The starting design was a 94-residue minibinder that could not be placed with confidence anywhere on its target, the Hsp33 family molecular chaperone HslO from Lactobacillales (possibly a single domain of it). All structures and binding outcomes here were computed, and none was tested by experiment.

Target sequence: ILEKMPVQFKCDCSKEKFATALIAVGIDELNAMIDEDQGAEAVCQFCNNKYHYSEEELIELRDEAIRNTKQK

Starting binder: QSSIRVFPFIFILRLRGGNSYRKYYIFIIMLIKSLAEESEDEEEVIEEAKRIVREAREEGLSPEEAAKRVIDYLASKFGNAEAFREAFEAFLRN

Predicted starting complex, target first:
């Protein structure tokens, strides 16, 4: 038994974590994703979970990014 | 204050555009969000990463070289180069 450390069994991904990261990418890049890709799919390489973001969901994330800048 | 997980999420993005700098840029930002969640320095780290990419692009470096510069910065900032390098290598394979 080589690498049996407990931390290797816990994946820390979620749709919400990827969503938060997408918001941090910024308004300009989110607009480009909406316009050019009409969606996105993130696949975690550790647990192989798939998180789909529709065009509508990307728009919601872009709007959240806009609201975050207004708090400043 | 918050503990950072040892294994940051590595992902494959399926995008139609094919803009190599966009994929690397998104990867970098998402990696920072995964590793620096709730860090008071998070915003500063993201802005520095963006600056590093912009400077590398102006120098004519490849997206891979630009991302490597950011990975070196993050490894120095957070002191765990192995996790960042492993995430970057997995990204390059996909």
């Amino acid at each position: 038994i080589l690498e049996k450390m407990p931390v290797q069994f816990k994946c820390d991904c979620s749709k919400e974590k990827f969503a938060t990261a997408l918001i941090a990418v910024g308004i300009d890049e989110l607009n480009a994703m909406i316009d050019e890709d009409q969606g996105a799919e993130a696949v975690c390489q550790f647990c192989n979970n798939k998180y789909h973001y529709s065009e509508e969901e990307l728009i919601e994330l872009r709007d959240e990014a806009i609201r975050n800048t207004k708090q400043k | 204050q918050s503990s950072i997980r040892v294994f940051p999420f590595i992902f494959i993005l399926r995008l139609r555009g094919g803009n190599s700098y966009r994929k690397y840029y998104i990867f970098i930002i998402m990696l920072i969000k995964s590793l620096a969640e709730e860090s008071e320095d998070e915003e500063e780290v993201i802005e520095e990463a963006k600056r590093i990419v912009r400077e590398a692009r102006e120098e004519g470096l490849s997206p891979e070289e630009a991302a490597k510069r950011v990975i070196d910065y993050l490894a120095s900032k957070f002191g765990n180069a192995e996790a960042f390098r492993e995430a970057f290598e997995a990204f390059l394979r996909n």

Trial 1, L13I/K68R, was predicted to improve binding. The binder now had a defined position, with I13, on its strand, against the target's A42, while R68 made no lasting contact. Isoleucine's β-branched side chain favors strands and may have steadied this one, although the changes were not tested separately. This became the parent sequence for the next trial.

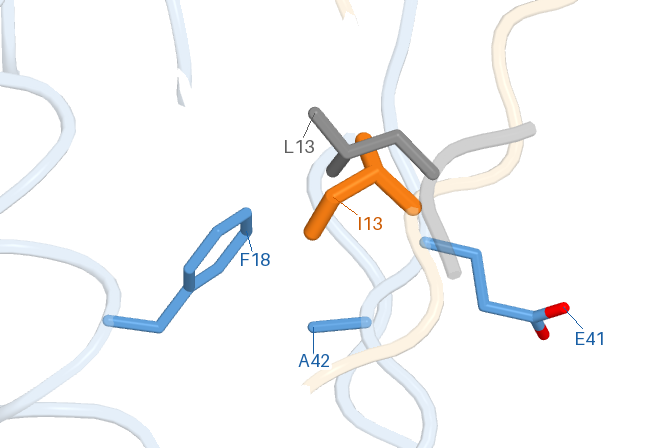
L13I near target F18, E41 and A42, with the old side chain gray, the new one orange and target residues blue. Throughout, dashed lines are the polar contacts of just the one model drawn; the text follows the consensus of the predictions, so the two can differ.

In trial 2, F9Y/R16K, predicted affinity increased. The binder's F9 had touched the target's C13, and Y9 also reached D12 and K17, perhaps because a hydroxyl suits these charged neighbors. K16 still lay against target D37 but lacked the arginine's hydrogen bond to Q38. Both changes were kept.

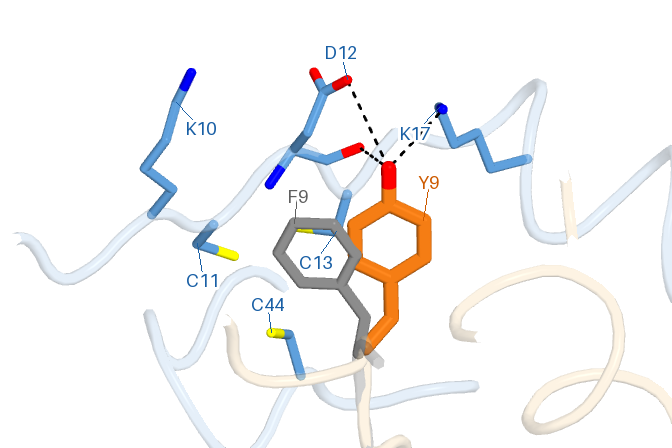
F9Y among target K10, C11, D12, C13, K17 and C44.

Trial 3, Y9V/R22N/E43Q, gave a far poorer predicted binder, with no reliable placement. In the parent sequence, R22 on the second helix formed salt bridges with the target's E29, E36 and D37, which a short, neutral asparagine cannot do. The ring at binder position 9 and the salt bridge from binder E43 to target K72 also went, so the cause may have been shared.

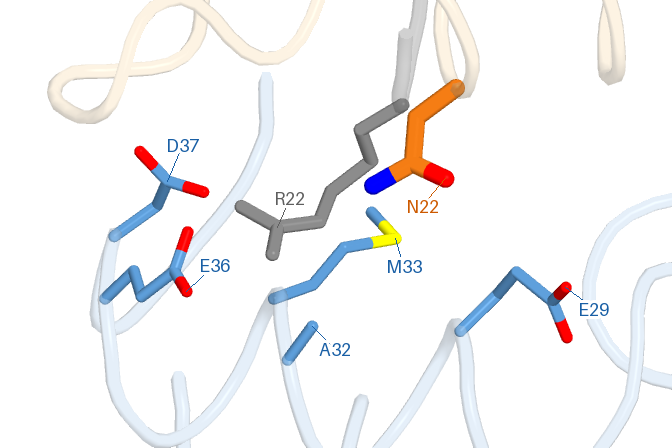
R22N beside target E29, A32, M33, E36 and D37.

Y25V/A90H, in trial 4, was expected to hurt. The binder's Y25 had covered target V25 and E29, and the smaller valine held neither. H90 gained a hydrogen bond to target Q45, apparently too little to compensate.

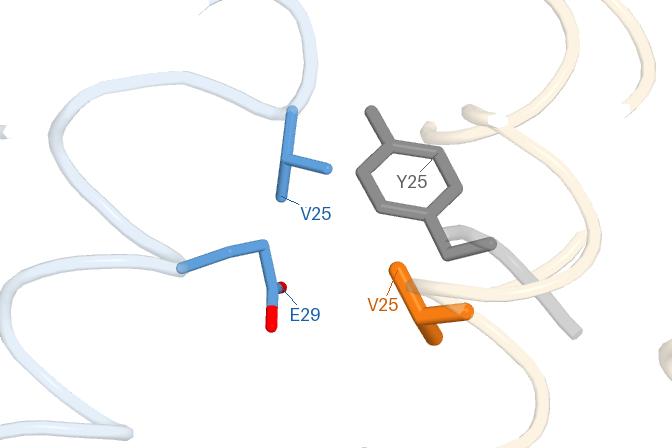
Y25V opposite target V25 and E29.

With R22H/K50F in trial 5, predicted affinity decreased sharply and the binder's position became uncertain. Histidine, short and mostly uncharged, probably could not replace R22's salt bridges. Nor can a phenylalanine side chain donate the hydrogen bonds that binder K50 had made to the backbone of target A24 and V25.

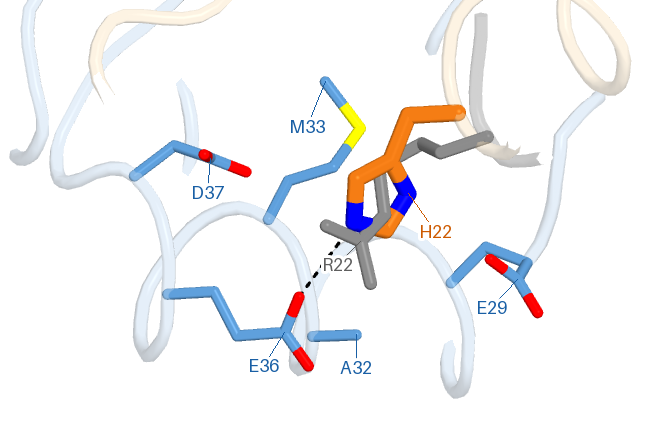
R22H beside target E29, A32, M33, E36 and D37.

Trial 6, P8H/G17S/A90I, was expected to give a much stronger binder. P8 had held no steady contact, whereas H8 rested on target D12 and formed a backbone hydrogen bond with it, plausibly using the amide hydrogen that proline lacks. S17 added a hydrogen bond to target D37, and I90 packed against target Q45, which alanine had only grazed. Any of these could have contributed, and all entered the parent sequence.

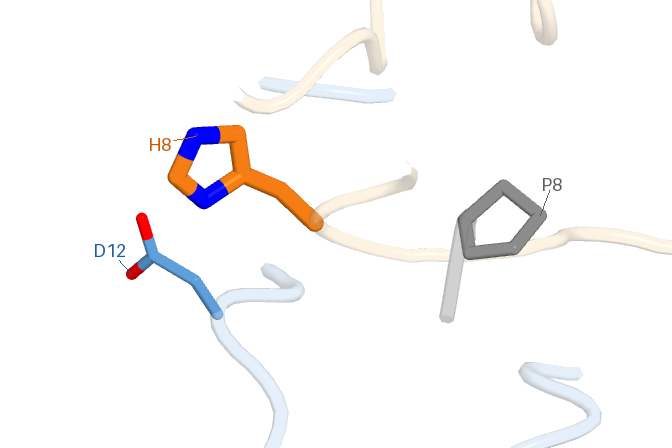
P8H near target D12, with the old binder superimposed on the new pose.

Trial 7, F11Y/R22M/I26M, was predicted to impair binding greatly. The binder's F11 had sat among target C13, F18, A42, C44 and Y51, and tyrosine retained only F18 and A42. M26 traded target F18 and M33 for A21. M22 still packed on the target but formed no salt bridges, suggesting that length without charge was insufficient there.

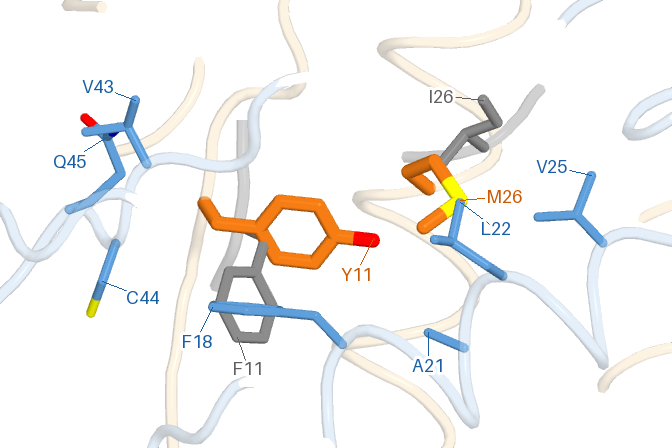
F11Y and I26M with target F18, A21, L22, V25, V43, C44 and Q45.

I10K/I13N/R22Y made trial 8 a far poorer predicted binder, without a dependable pose. Binder I10 had lain against target Q45 and F46, and I13 against F18 and A40. Polar replacements probably suited these largely nonpolar surfaces badly, while tyrosine removed the positive charge facing the target's acidic patch.

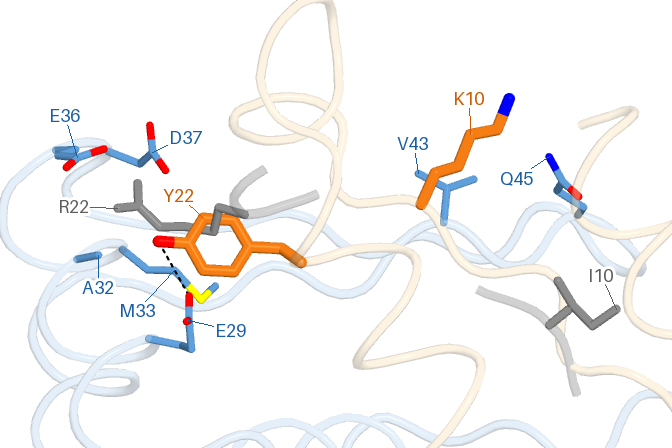
R22Y and I10K with target E29, A32, M33, E36, D37, V43 and Q45.

In trial 9, H8P/Y25L, predicted affinity decreased. Restoring proline removed the backbone hydrogen bond to target D12, supporting a role for a free amide at binder position 8. However, L25 also lost target E29 while keeping V25, so proline could not take all the blame.

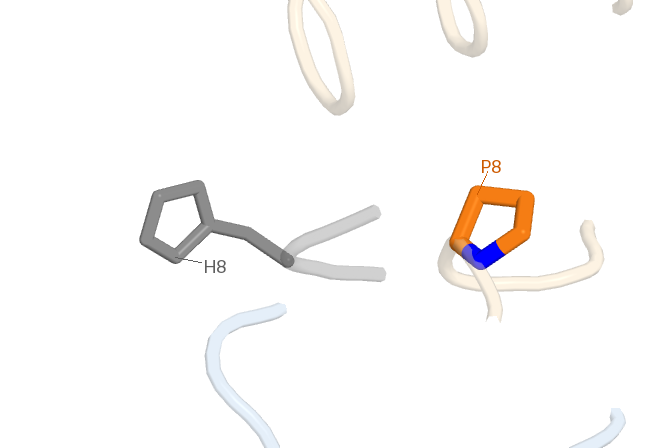
H8P, with the old binder superimposed on the new pose and no target residue close enough to draw.

Trial 10, Q1G/R5K/Y9F/I13L, was expected to hurt considerably. Binder position 1 stayed off the target, and the ring at position 9 still met target C13 and K17. K5 lost the arginine's packing on target F9, and L13 kept target F18 but lost A40. These modest differences did not clearly explain so large a fall.

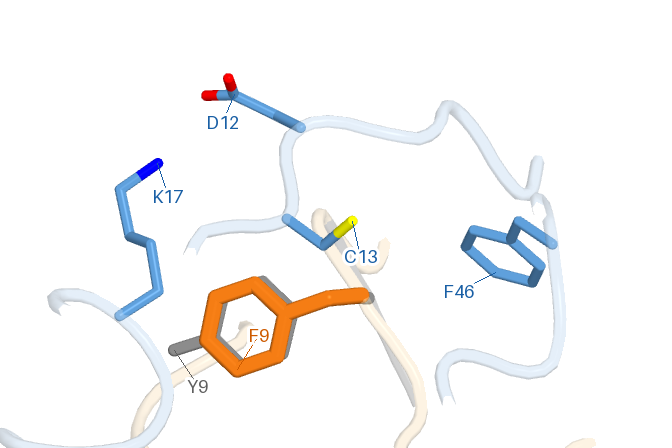
Y9F near target D12, C13, K17 and F46.

Trial 11, F11L/I12L/Y25D/K33R, was expected to be a much weaker binder and could not be positioned reliably. Binder I12 had paired through its backbone with target V43, and two leucines may have weakened that strand. D25 put a negative charge where tyrosine had met target E29, a likely repulsion. The effect of replacing K33, which had touched target T20 and A21, could not be separated.

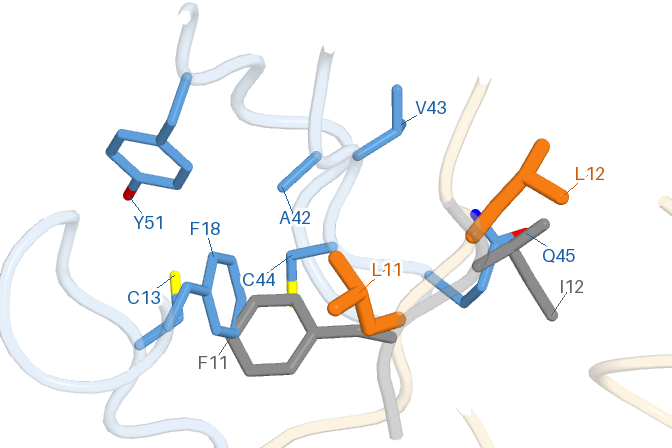
F11L and I12L with target C13, F18, A42, V43, C44, Q45 and Y51.

Trial 12, Q1S/F11A/I26V/E64Y, was predicted to improve binding. Of the larger residues' contacts, binder A11 kept only target F18, and V26 only target V25. S1 and Y64 made no lasting contact. Meanwhile, binder Y9 moved from target K17 to F18, and I13 left F18 and gained E41 and A42. Smaller side chains may have let the binder settle differently, though the contacts alone did not account for the gain. This became the parent sequence.

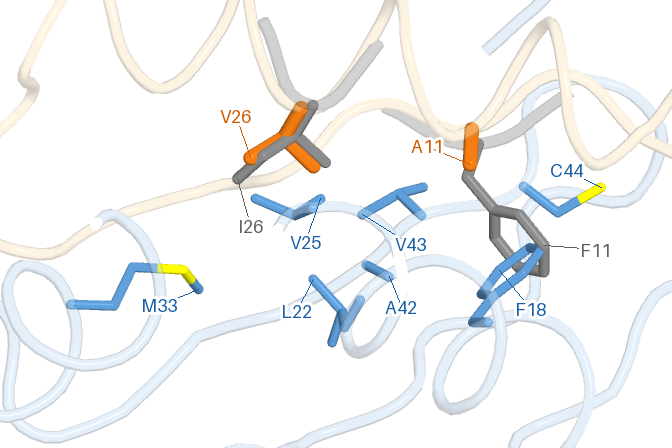
F11A and I26V with target F18, L22, V25, M33, A42, V43 and C44.

Predicted affinity decreased steeply in trial 13, Y25L/G79Y/N94Q. Binder L25 touched target E29 but lost V25, so leucine again covered only part of the tyrosine's site. Q94 gave up the asparagine's contact with target Q45, and Y79 did not engage the target.

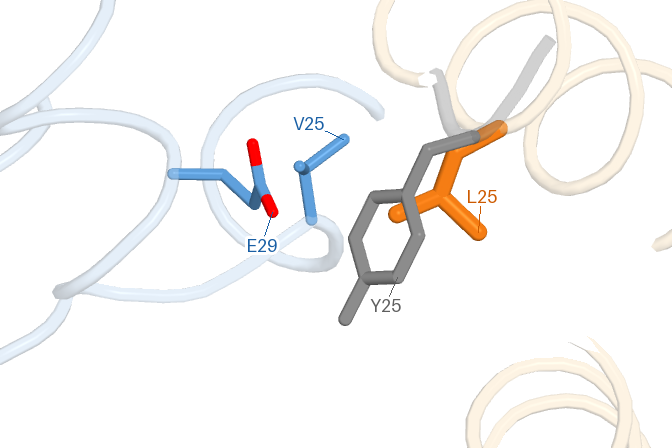
Y25L opposite target V25 and E29.

Trial 14, I4L/Y9F/I13L/I29V, produced a far poorer predicted binder. Binder L4 slipped off target F46, and L13 lost target E41. The ring at position 9 kept its partners and added target K17, while V29 stayed on target A24 and V25. Because leucine and isoleucine are equal in size, the lost contacts suggested that branching mattered.

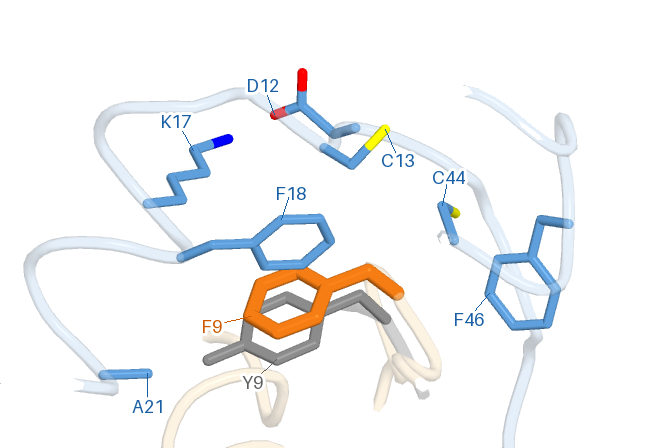
Y9F near target D12, C13, K17, F18, A21, C44 and F46.

H8P/Y9F/I13L/S34T, in trial 15, was predicted to impair binding severely. Proline removed the binder's hydrogen bonds to target D12, and L13 held only target A42, losing A40 and E41. The phenylalanine added a contact with target C44, and T34 stayed clear. Y9F and I13L had only appeared together, so their effects remained entangled.

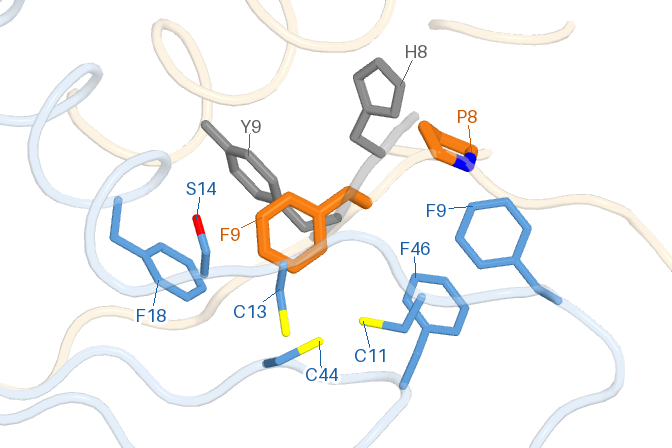
Y9F and H8P with target F9, C11, C13, S14, F18, C44 and F46.

Trial 16, F7L/Y25L/E40R, was expected to hurt greatly. Binder F7 had only brushed target F46, whereas L7 packed on V7 and F46 and formed backbone hydrogen bonds with Q8 and K10. Yet binder I4 and R5 lost their packing, H8 lost a hydrogen bond to target D12, and L25 lost target V25. R40 made no steady contact. The new contacts apparently came at the expense of more useful ones.

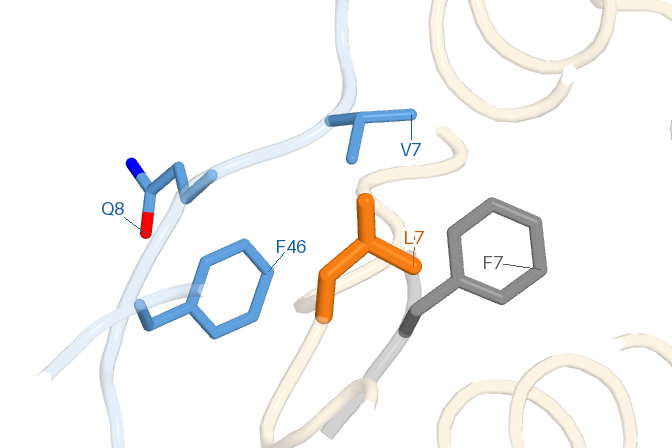
F7L near target V7, Q8 and F46.

The best design was therefore that of trial 12, a far better predicted binder than the start, with a confidently modelled interface.

Final binder: SSSIRVFHYIAIIRLKSGNSYRKYYVFIIMLIKSLAEESEDEEEVIEEAKRIVREAREEGLSPYEAARRVIDYLASKFGNAEAFREAFEIFLRN

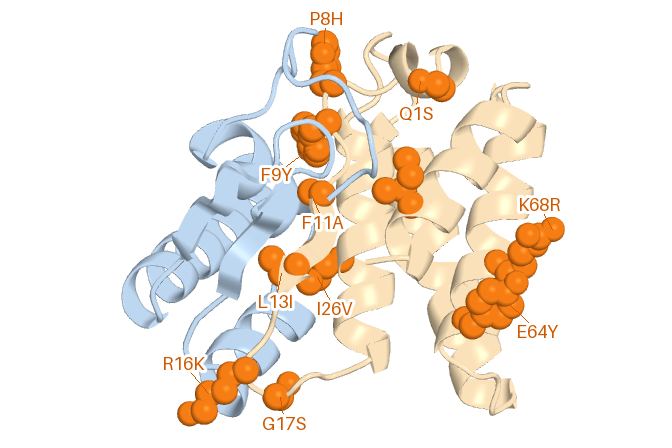
The final complex, with the target pale blue, the binder pale orange and side chains that differ from the start as orange spheres.

The predictions favored a binder whose residues 10, 12 and 14 paired through the backbone with the target's Q45, V43 and E41. Isoleucine suited binder position 13, over target A40 to A42, and alanine sufficed at 11. In the preceding loop, they favored histidine at 8, bonded to target D12, and tyrosine at 9, against target C13 and F18.

The target's helical surface called for both charge and nonpolar packing. Binder R22 met the acidic E29, E36 and D37, with S17 also bonding to D37. Binder Y25 spanned target V25 and E29, while V26, I29 and M30 covered the nonpolar face formed by target F18, A21, L22, A24 and V25. At the edges, binder K50 bonded to the target's backbone, and I4 and I90 packed on target F46 and Q45, respectively.

The predictions disfavored proline at binder position 8, leucine or asparagine at 13, loss of the positive charge at 22, and smaller side chains at 25. Each of these preferences was inferred from changes made in combination.